# A 66-residue minibinder on the VHS domain-containing protein from Cucujiformia

A tryptophan dominates this site: a broad aromatic side chain on a helical surface, with an aspartate beside it and isoleucines close by. The target is the VHS domain-containing protein from Cucujiformia, and the sequence shown may be one domain of it. Everything below is computed: the structures are modelled, and the binding outcomes are predictions read from a model's scoring of the interface, not measurements.

Target sequence: MGLFGTSNDVVIADEVERATNENNVDDAWDQIIAVCDKAGKAAEEAKSYLRAIVKRLYNADPHIAIQAVTLLDACVKNSGRLFHVEVASREFENDFLKLQSKAHATVSKKLREALKRWAENEFKSDQQLNLIPSLYTKLKNSGVDFSSEMVS

Starting binder sequence: MKEELKEDLLRRAEEALETGKYSKVFSDMAKFLKKYAGIDAYKKAADFGGDFRAMIRELKRLVEKV

Predicted structure:
């Protein structure tokens, strides 16, 4: 298969970078909502947006990576099933696992908190999406701590 | 004029609640609320934890009260 890096992929990368920019003082809700509106539109868009978000999760700057967790979680909540299908994939499972060891502790903690919510809510009871609940169960059974502090 | 802008925003917010596409009206309501009410819509967006439908409903209510 040839290269698929067209101008659309460049636009998507730019949108995701704006939503996770190192210069953002607060969460960039304008840009986050715009990404969510688009990321559920079609399977190719969902895949491209997810790949761009994952790239930002790997960023060494925790400010960028934390914003990428917020963006990913927002898309899970708002972008719908076409986005969920891309998240429930071996590719994302591999990236999630790598990020648990490679990412800043705050980033990996926020990702674990998100995974628990996803397994219990958006990805629950749908066999096509079972990779996410299965990942959660595997990590919990292996001793990973999902007991996020709930002191409020 | 403020009142015409307000009515346009309220109509667009209702349309967004029907279509599920929130981006453009969110930005415009945020500008309106900051300018005319001193309300920081971005801070309120954080309070909804990514529930955009609920957020848009609340922002619409705030615009109505301006």
């Amino acid at each position: 298969m040839g290269l698929f890096g067209t101008s659309n992929d460049v636009v998507i990368a730019d949108e995701v970078e704006r939503a996770t920019n190192e210069n953002n003082v607060d969460d960039a809700w304008d840009q986050i909502i715009a990404v969510c509106d688009k990321a559920g539109k079609a399977a190719e868009e969902a895949k491209s947006y997810l790949r761009a978000i994952v790239k930002r999760l790997y960023n060494a700057d925790p400010h960028i990576a934390i914003q990428a967790v917020t963006l990913l979680d927002a898309c899970v909540k708002n972008s719908g099933r076409l986005f969920h299908v891309e998240v429930a994939s071996r590719e994302f499972e591999n990236d999630f696992l790598k990020l648990q060891s490679k990412a800043h502790a705050t980033v990996s903690k926020k990702l674990r908190e998100a995974l628990k919510r996803w397994a219990e809510n958006e990805f629950k009871s749908d066999q096509q999406l079972n990779l996410i609940p299965s990942l959660y169960t595997k990590l919990k059974n292996s001793g990973v701590d999902f007991s996020s502090e709930m002191v409020s | 004029m403020k009142e015409e802008l307000k009515e346009d925003l309220l109509r667009r917010a209702e349309e967004a609640l029907e279509t599920g596409k929130y981006s453009k009206v969110f930005s415009d309501m945020a500008k309106f609320l900051k300018k005319y009410a001193g309300i920081d819509a971005y801070k309120k967006a954080a309070d909804f934890g990514g529930d955009f439908r609920a957020m848009i409903r609340e922002l619409k209510r705030l615009v109505e009260k301006v």

The tryptophan is target Trp29. Around it lie target Asp30, Ile32, Ile33, Ala34, Cys36 and Asp37, with Ala74, Lys77 and Asn78 on a separate helical stretch. In the starting model, binder Phe26, Tyr42, Ala45 and Phe52 all pack against Trp29. Tyr42 and Ser27 also hydrogen-bond to Asp30, and Phe52 reaches Ile33, Cys36 and Asn78. Backbone hydrogen bonds frame the contact: binder Tyr22 and Ser23 to Asp37, Gly49 to Lys77, and Gly50 to Asn78. This starting design is the first parent.

1. Step 1 makes F26Q + S27H, two neighboring mutations on binder helix 2. The pair is predicted to bind much worse, and the parent stays. Phe26 had packed on target Trp29, Asp30 and Ile33, while Ser27 had hydrogen-bonded to Asp30. The model places neither replacement dependably. Swapping an aromatic ring for a polar amide beside Trp29 may contribute, but the two mutations cannot be separated here.

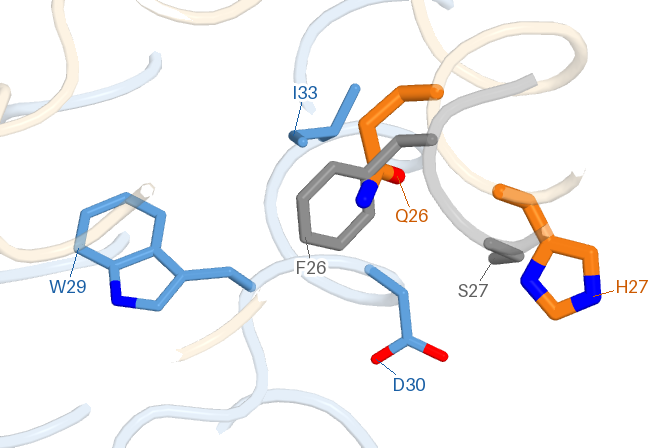
F26Q + S27H in close-up, with the old side chains gray, the new ones orange, and target Trp29, Asp30 and Ile33 blue. Only one of the repeated predictions is pictured each time, with dashes for its possible hydrogen bonds; the text counts only contacts that most of the models share.

2. Step 2 is F52Y, on binder helix 4. Computed binding goes down sharply, so the parent is kept. Phe52 had packed on target Trp29, Ile33, Cys36 and Asn78, and the new tyrosine has no reliable position in the model. The two side chains differ only by a hydroxyl, so a likely reason is that this largely nonpolar setting has no good place for the added polar group.

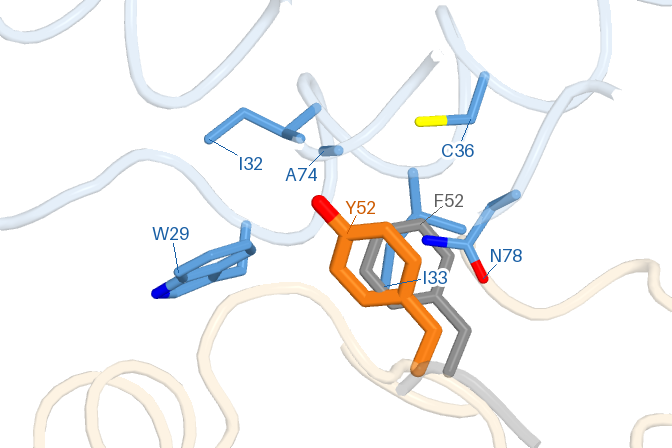
F52Y in close-up, with target Trp29, Ile32, Ile33, Cys36, Ala74 and Asn78.

3. Step 3 returns to helix 2 with F26R alone. The predicted effect is strongly negative, and the parent is unchanged. The phenylalanine's packing on target Trp29, Asp30 and Ile33 gives way to an arginine whose placement is uncertain. Asp30 could in principle attract a positive charge, but any such attraction evidently does not rescue the prediction. The loss of a nonpolar ring next to Trp29 and Ile33 is a plausible cause.

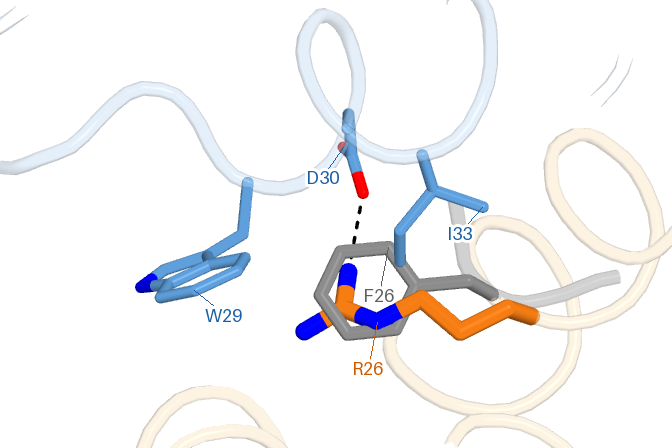
F26R in close-up, with target Trp29, Asp30 and Ile33.

4. Step 4 pairs S23I on helix 2 with Y42A on helix 3. Together they are computed to be highly unfavorable, and neither is carried forward. Ser23 had packed on target Ile33 and Ala34, with its backbone hydrogen-bonded to Asp37; Tyr42 had packed on Trp29 and Asp30 and hydrogen-bonded to Asp30. Neither new side chain is modelled with confidence. Y42A removes a whole aromatic ring, which may matter, though the pairing leaves each mutation's share unknown.

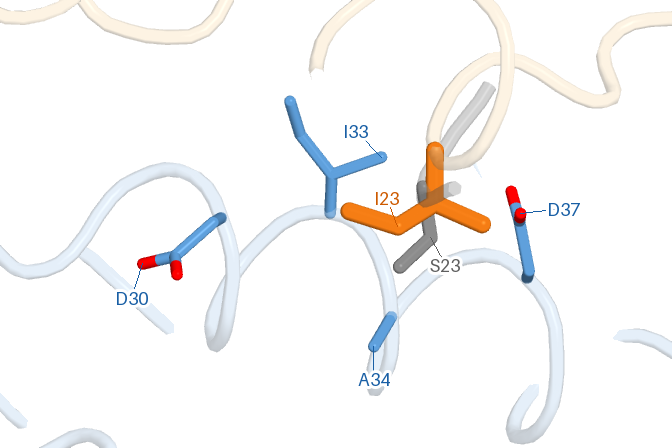
S23I in close-up, with target Asp30, Ile33, Ala34 and Asp37.

5. Step 5 combines F26S with A46R, on helices 2 and 3. This pair is predicted to bind worse, and the parent remains in place. Ser26 keeps only a marginal contact with target Ile33, where the phenylalanine had packed on Trp29, Asp30 and Ile33. Arg46 forms a salt bridge with target Asp26, replacing alanine's slight touch on Trp29. The new charge pair apparently does not make up for what is lost elsewhere, although the mutations were not tested apart.

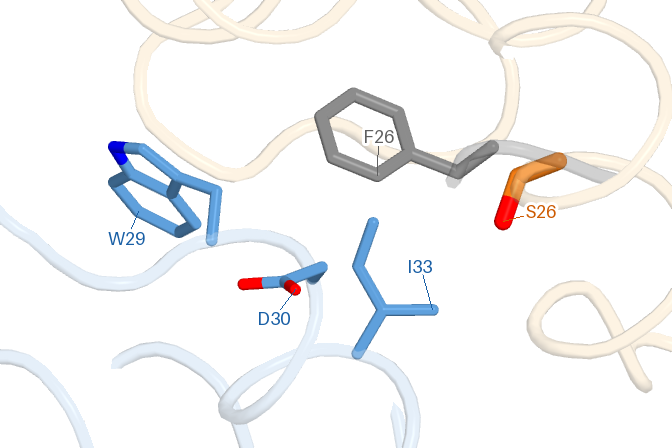
F26S in close-up, with target Trp29, Asp30 and Ile33.

6. Step 6 is K21L, in the loop just before helix 2. Computed binding goes up, and K21L is carried forward into the new parent. Lys21 had only grazed target Asp37, whereas Leu21 packs on it; meanwhile Phe26 no longer packs on Trp29. The gain is not a matter of charge, since lysine is the residue that would attract an aspartate. A nonpolar side chain may simply be easier to bury at this edge of the interface.

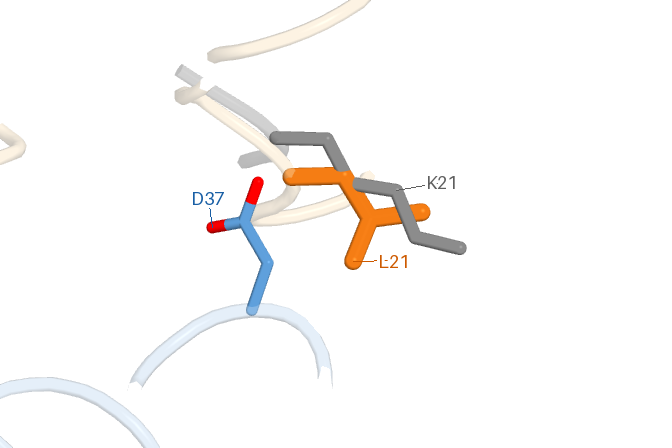
K21L in close-up, with target Asp37.

7. Step 7 joins L21F in the loop with F52W on helix 4. The double mutant is predicted to bind far worse, leaving the parent as it was. In that parent, Leu21 packs on target Asp37, and Phe52 packs on Trp29, Ile33, Cys36 and Asn78 while its backbone hydrogen-bonds to Asn78. Neither new aromatic residue settles into a trustworthy position. Both are larger than what they replace, so crowding is possible, but the result cannot be assigned to either one.

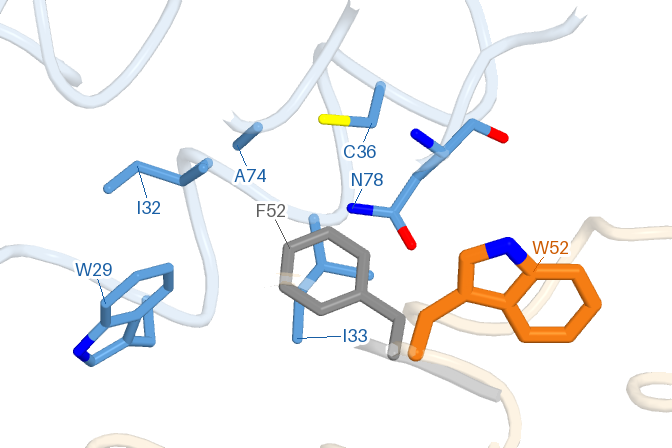
F52W laid onto the earlier design's pose, with target Trp29, Ile32, Ile33, Cys36, Ala74 and Asn78.

8. Step 8 tests F52L by itself. It is computed to be unfavorable, and the parent keeps its phenylalanine. Leu52 retains the listed packing on target Trp29, Ile33, Cys36 and Asn78, as well as the backbone hydrogen bond to Asn78. The contacts therefore do not explain the drop. One possibility is that leucine, lacking an aromatic ring, makes a poorer partner for Trp29 even when it touches the same residues.

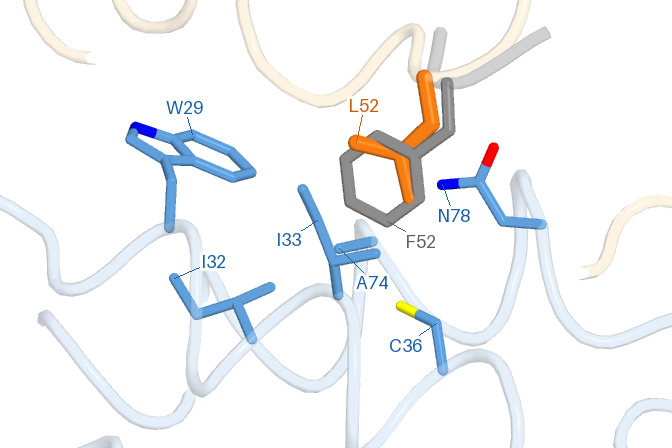
F52L in close-up, with target Trp29, Ile32, Ile33, Cys36, Ala74 and Asn78.

9. Step 9 makes F48K + R57K, on helices 3 and 4. Predicted binding is essentially unchanged, and the mutations are not adopted. Neither position has a steady target contact before or after. Elsewhere, Phe26 and Tyr42 are now modelled packing on target Trp29, and Tyr42 hydrogen-bonds to Asp30, yet these extra contacts bring no computed benefit. For positions away from the interface, a flat result is unsurprising.

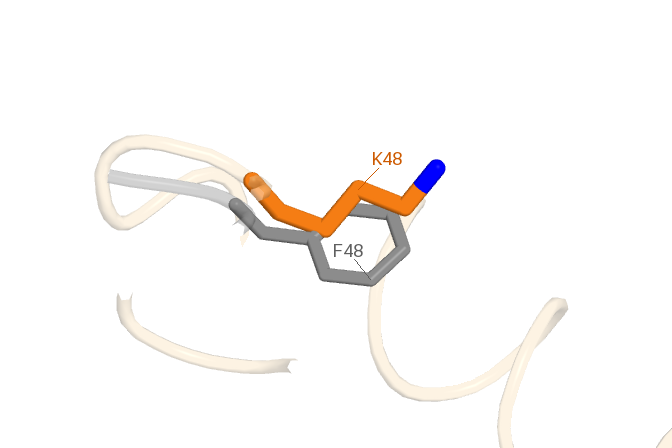
F48K in close-up, with no target residue near enough to be drawn.

10. Step 10 pairs L5I on helix 1 with E64D on helix 4. The predicted effect is positive, and both mutations enter the new parent. Neither residue touches the target steadily in either version, and both changes are conservative. In the new model Phe26 packs on target Trp29 and Tyr42 hydrogen-bonds to Asp30. How two remote mutations would produce this is not clear from the contacts, nor is which of them matters.

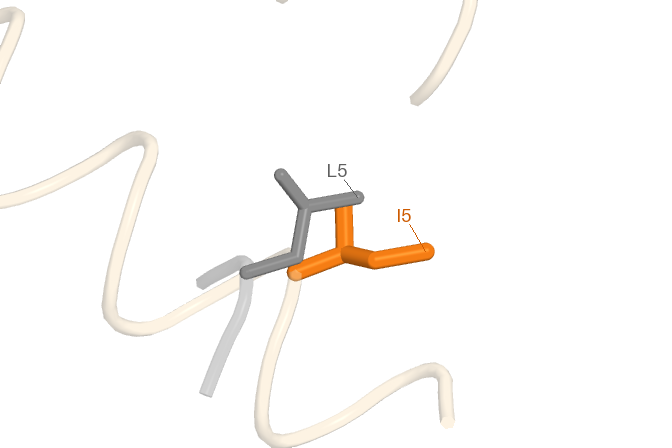
L5I in close-up, with no target residue near enough to be drawn.

11. Step 11 combines S23A on helix 2 with F48L on helix 3. Computed binding falls steeply, so the parent stands. Ala23 still packs on target Ile33 and Ala34, and its backbone still hydrogen-bonds to Asp37; position 48 remains out of steady contact. The one recorded loss is the hydrogen bond between Tyr42 and Asp30. That seems thin support for so large a fall, and the contacts leave most of it unexplained.

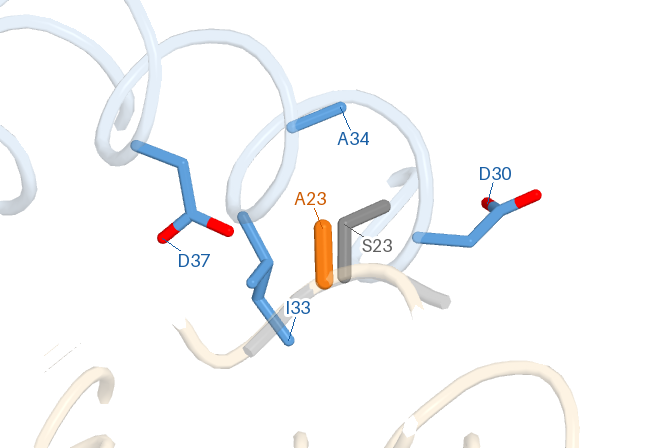
S23A in close-up, with target Asp30, Ile33, Ala34 and Asp37.

12. Step 12 brings together L21Y and F52M. The pair is predicted to bind much worse, and the parent is retained. Leu21 had packed on target Asp37, while Phe52 had packed on Trp29, Ile33, Cys36 and Asn78 with a backbone hydrogen bond to Asn78. Both replacements lack a dependable placement. Methionine is nonpolar but has no ring to set against Trp29, which may be part of the problem; the contribution of L21Y stays unresolved.

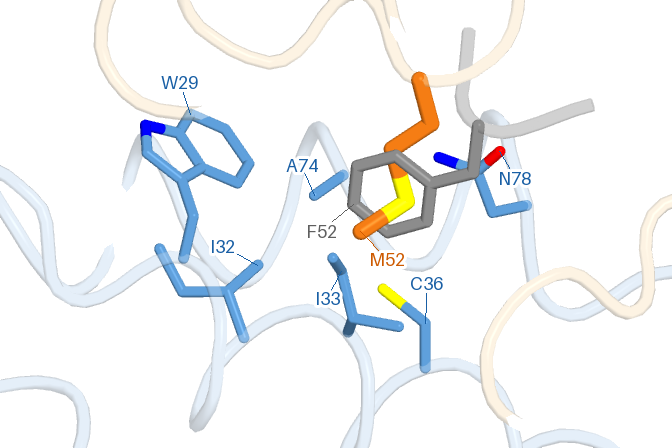
F52M in close-up, with target Trp29, Ile32, Ile33, Cys36, Ala74 and Asn78.

13. Step 13 pairs F26A on helix 2 with F48L on helix 3. Together they are computed to be favorable, and both are carried into the new parent. Ala26 gives up the phenylalanine's packing on target Trp29, Asp30 and Ile33. In exchange, Tyr42 packs on Trp29 and Ile33 as well as Asp30, and Ala46 packs on Trp29, though Tyr42 loses its hydrogen bond to Asp30. The smaller alanine may leave room for Tyr42 to move in, but F48L came along too, so the gain belongs to the pair.

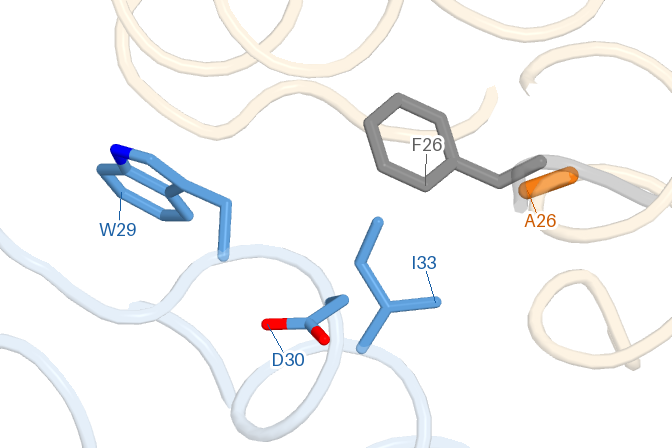
F26A in close-up, with target Trp29, Asp30 and Ile33.

14. Step 14 is L21E, back in the loop. It is predicted to bind worse, and leucine stays in the parent. Glu21 gains a salt bridge with target Lys41 but gives up the packing on Asp37, and Phe52 no longer packs on Ile32. An acidic side chain near Asp37 faces a like charge, so the bridge to Lys41 probably comes at a cost.

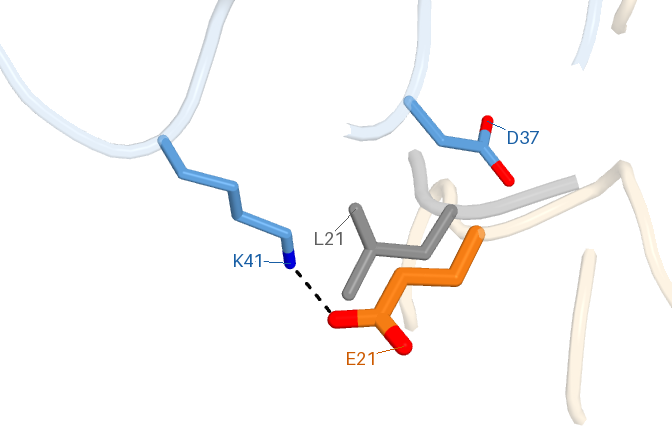
L21E in close-up, with target Asp37 and Lys41.

15. Step 15 is Y42R, on helix 3. The predicted effect is strongly negative, and the parent does not change. Tyr42 had packed on target Trp29, Asp30 and Ile33; the arginine has no position the model can support. A positive charge near Asp30 might look attractive, but it apparently cannot stand in for an aromatic ring that also serves Trp29 and Ile33.

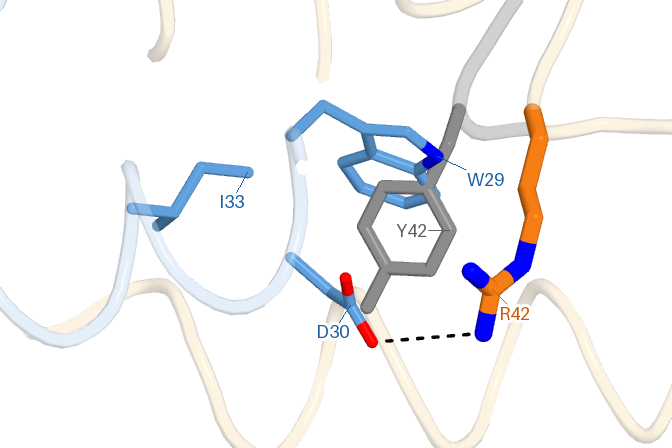
Y42R in close-up, with target Trp29, Asp30 and Ile33.

16. Step 16 puts a nonpolar residue at the same place: Y42L. Computed binding again drops a long way, and the parent is kept. Leu42 packs only on target Asp30, losing Trp29 and Ile33, and Phe52 loses its packing on Ile32. Since leucine is itself nonpolar, greasiness alone does not seem to be enough here; the missing aromatic ring is the likelier reason.

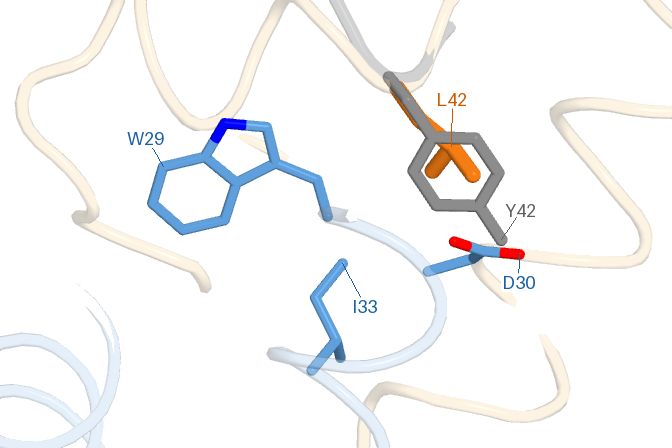
Y42L in close-up, with target Trp29, Asp30 and Ile33.

The best design is therefore the parent left by step 13, carrying K21L + L5I + E64D + F26A + F48L. It is predicted to bind far better than the starting design.

Final binder sequence: MKEEIKEDLLRRAEEALETGLYSKVASDMAKFLKKYAGIDAYKKAADLGGDFRAMIRELKRLVDKV

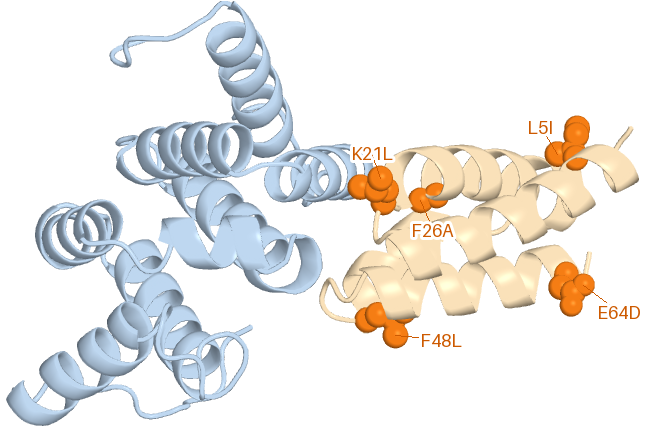
The whole final complex, with the target pale blue, the binder pale orange, and the side chains that differ from the start shown as orange spheres.

What this target wants, as far as the predictions show, is a well-matched aromatic surface around Trp29. Binder positions 42 and 52 carry most of it. Position 42 favors tyrosine: arginine and leucine are each computed to be much worse alone, and alanine fails in a pair. In the final model Tyr42 packs on target Trp29, Asp30 and Ile33 without its earlier hydrogen bond to Asp30, so the ring appears to matter more than that bond. Position 52 favors phenylalanine, which packs across Trp29, Ile32, Ile33, Cys36, Ala74 and Asn78. Tyrosine and leucine are both predicted to be worse alone, tyrosine by more; tryptophan and methionine fail only in company, so their own effects remain open.

Near target Asp37, the predictions favor leucine at position 21 over lysine or glutamate. Phenylalanine and tyrosine there were tried only alongside changes to Phe52. Small residues suit the helix 3 face against Trp29, where Ala45 and Ala46 pack in the final model. Position 26 accepts alanine when F48L is present, while arginine alone is strongly disfavored, and glutamine and serine did poorly in pairs. Serine is the safer choice at position 23, although neither of its replacements was tested alone. The backbone hydrogen bonds from Tyr22 and Ser23 to Asp37, from Gly49 to Lys77, and from Gly50 and Phe52 to Asn78 make a frame worth preserving.

The predictions advise against placing charge at positions 26 or 42 in the hope of pairing with Asp30, and against counting on a new salt bridge to repay lost packing. They also caution against judging a design by its contacts alone: F52L keeps its listed contacts yet is computed to be worse, while L5I + E64D helps without touching the target.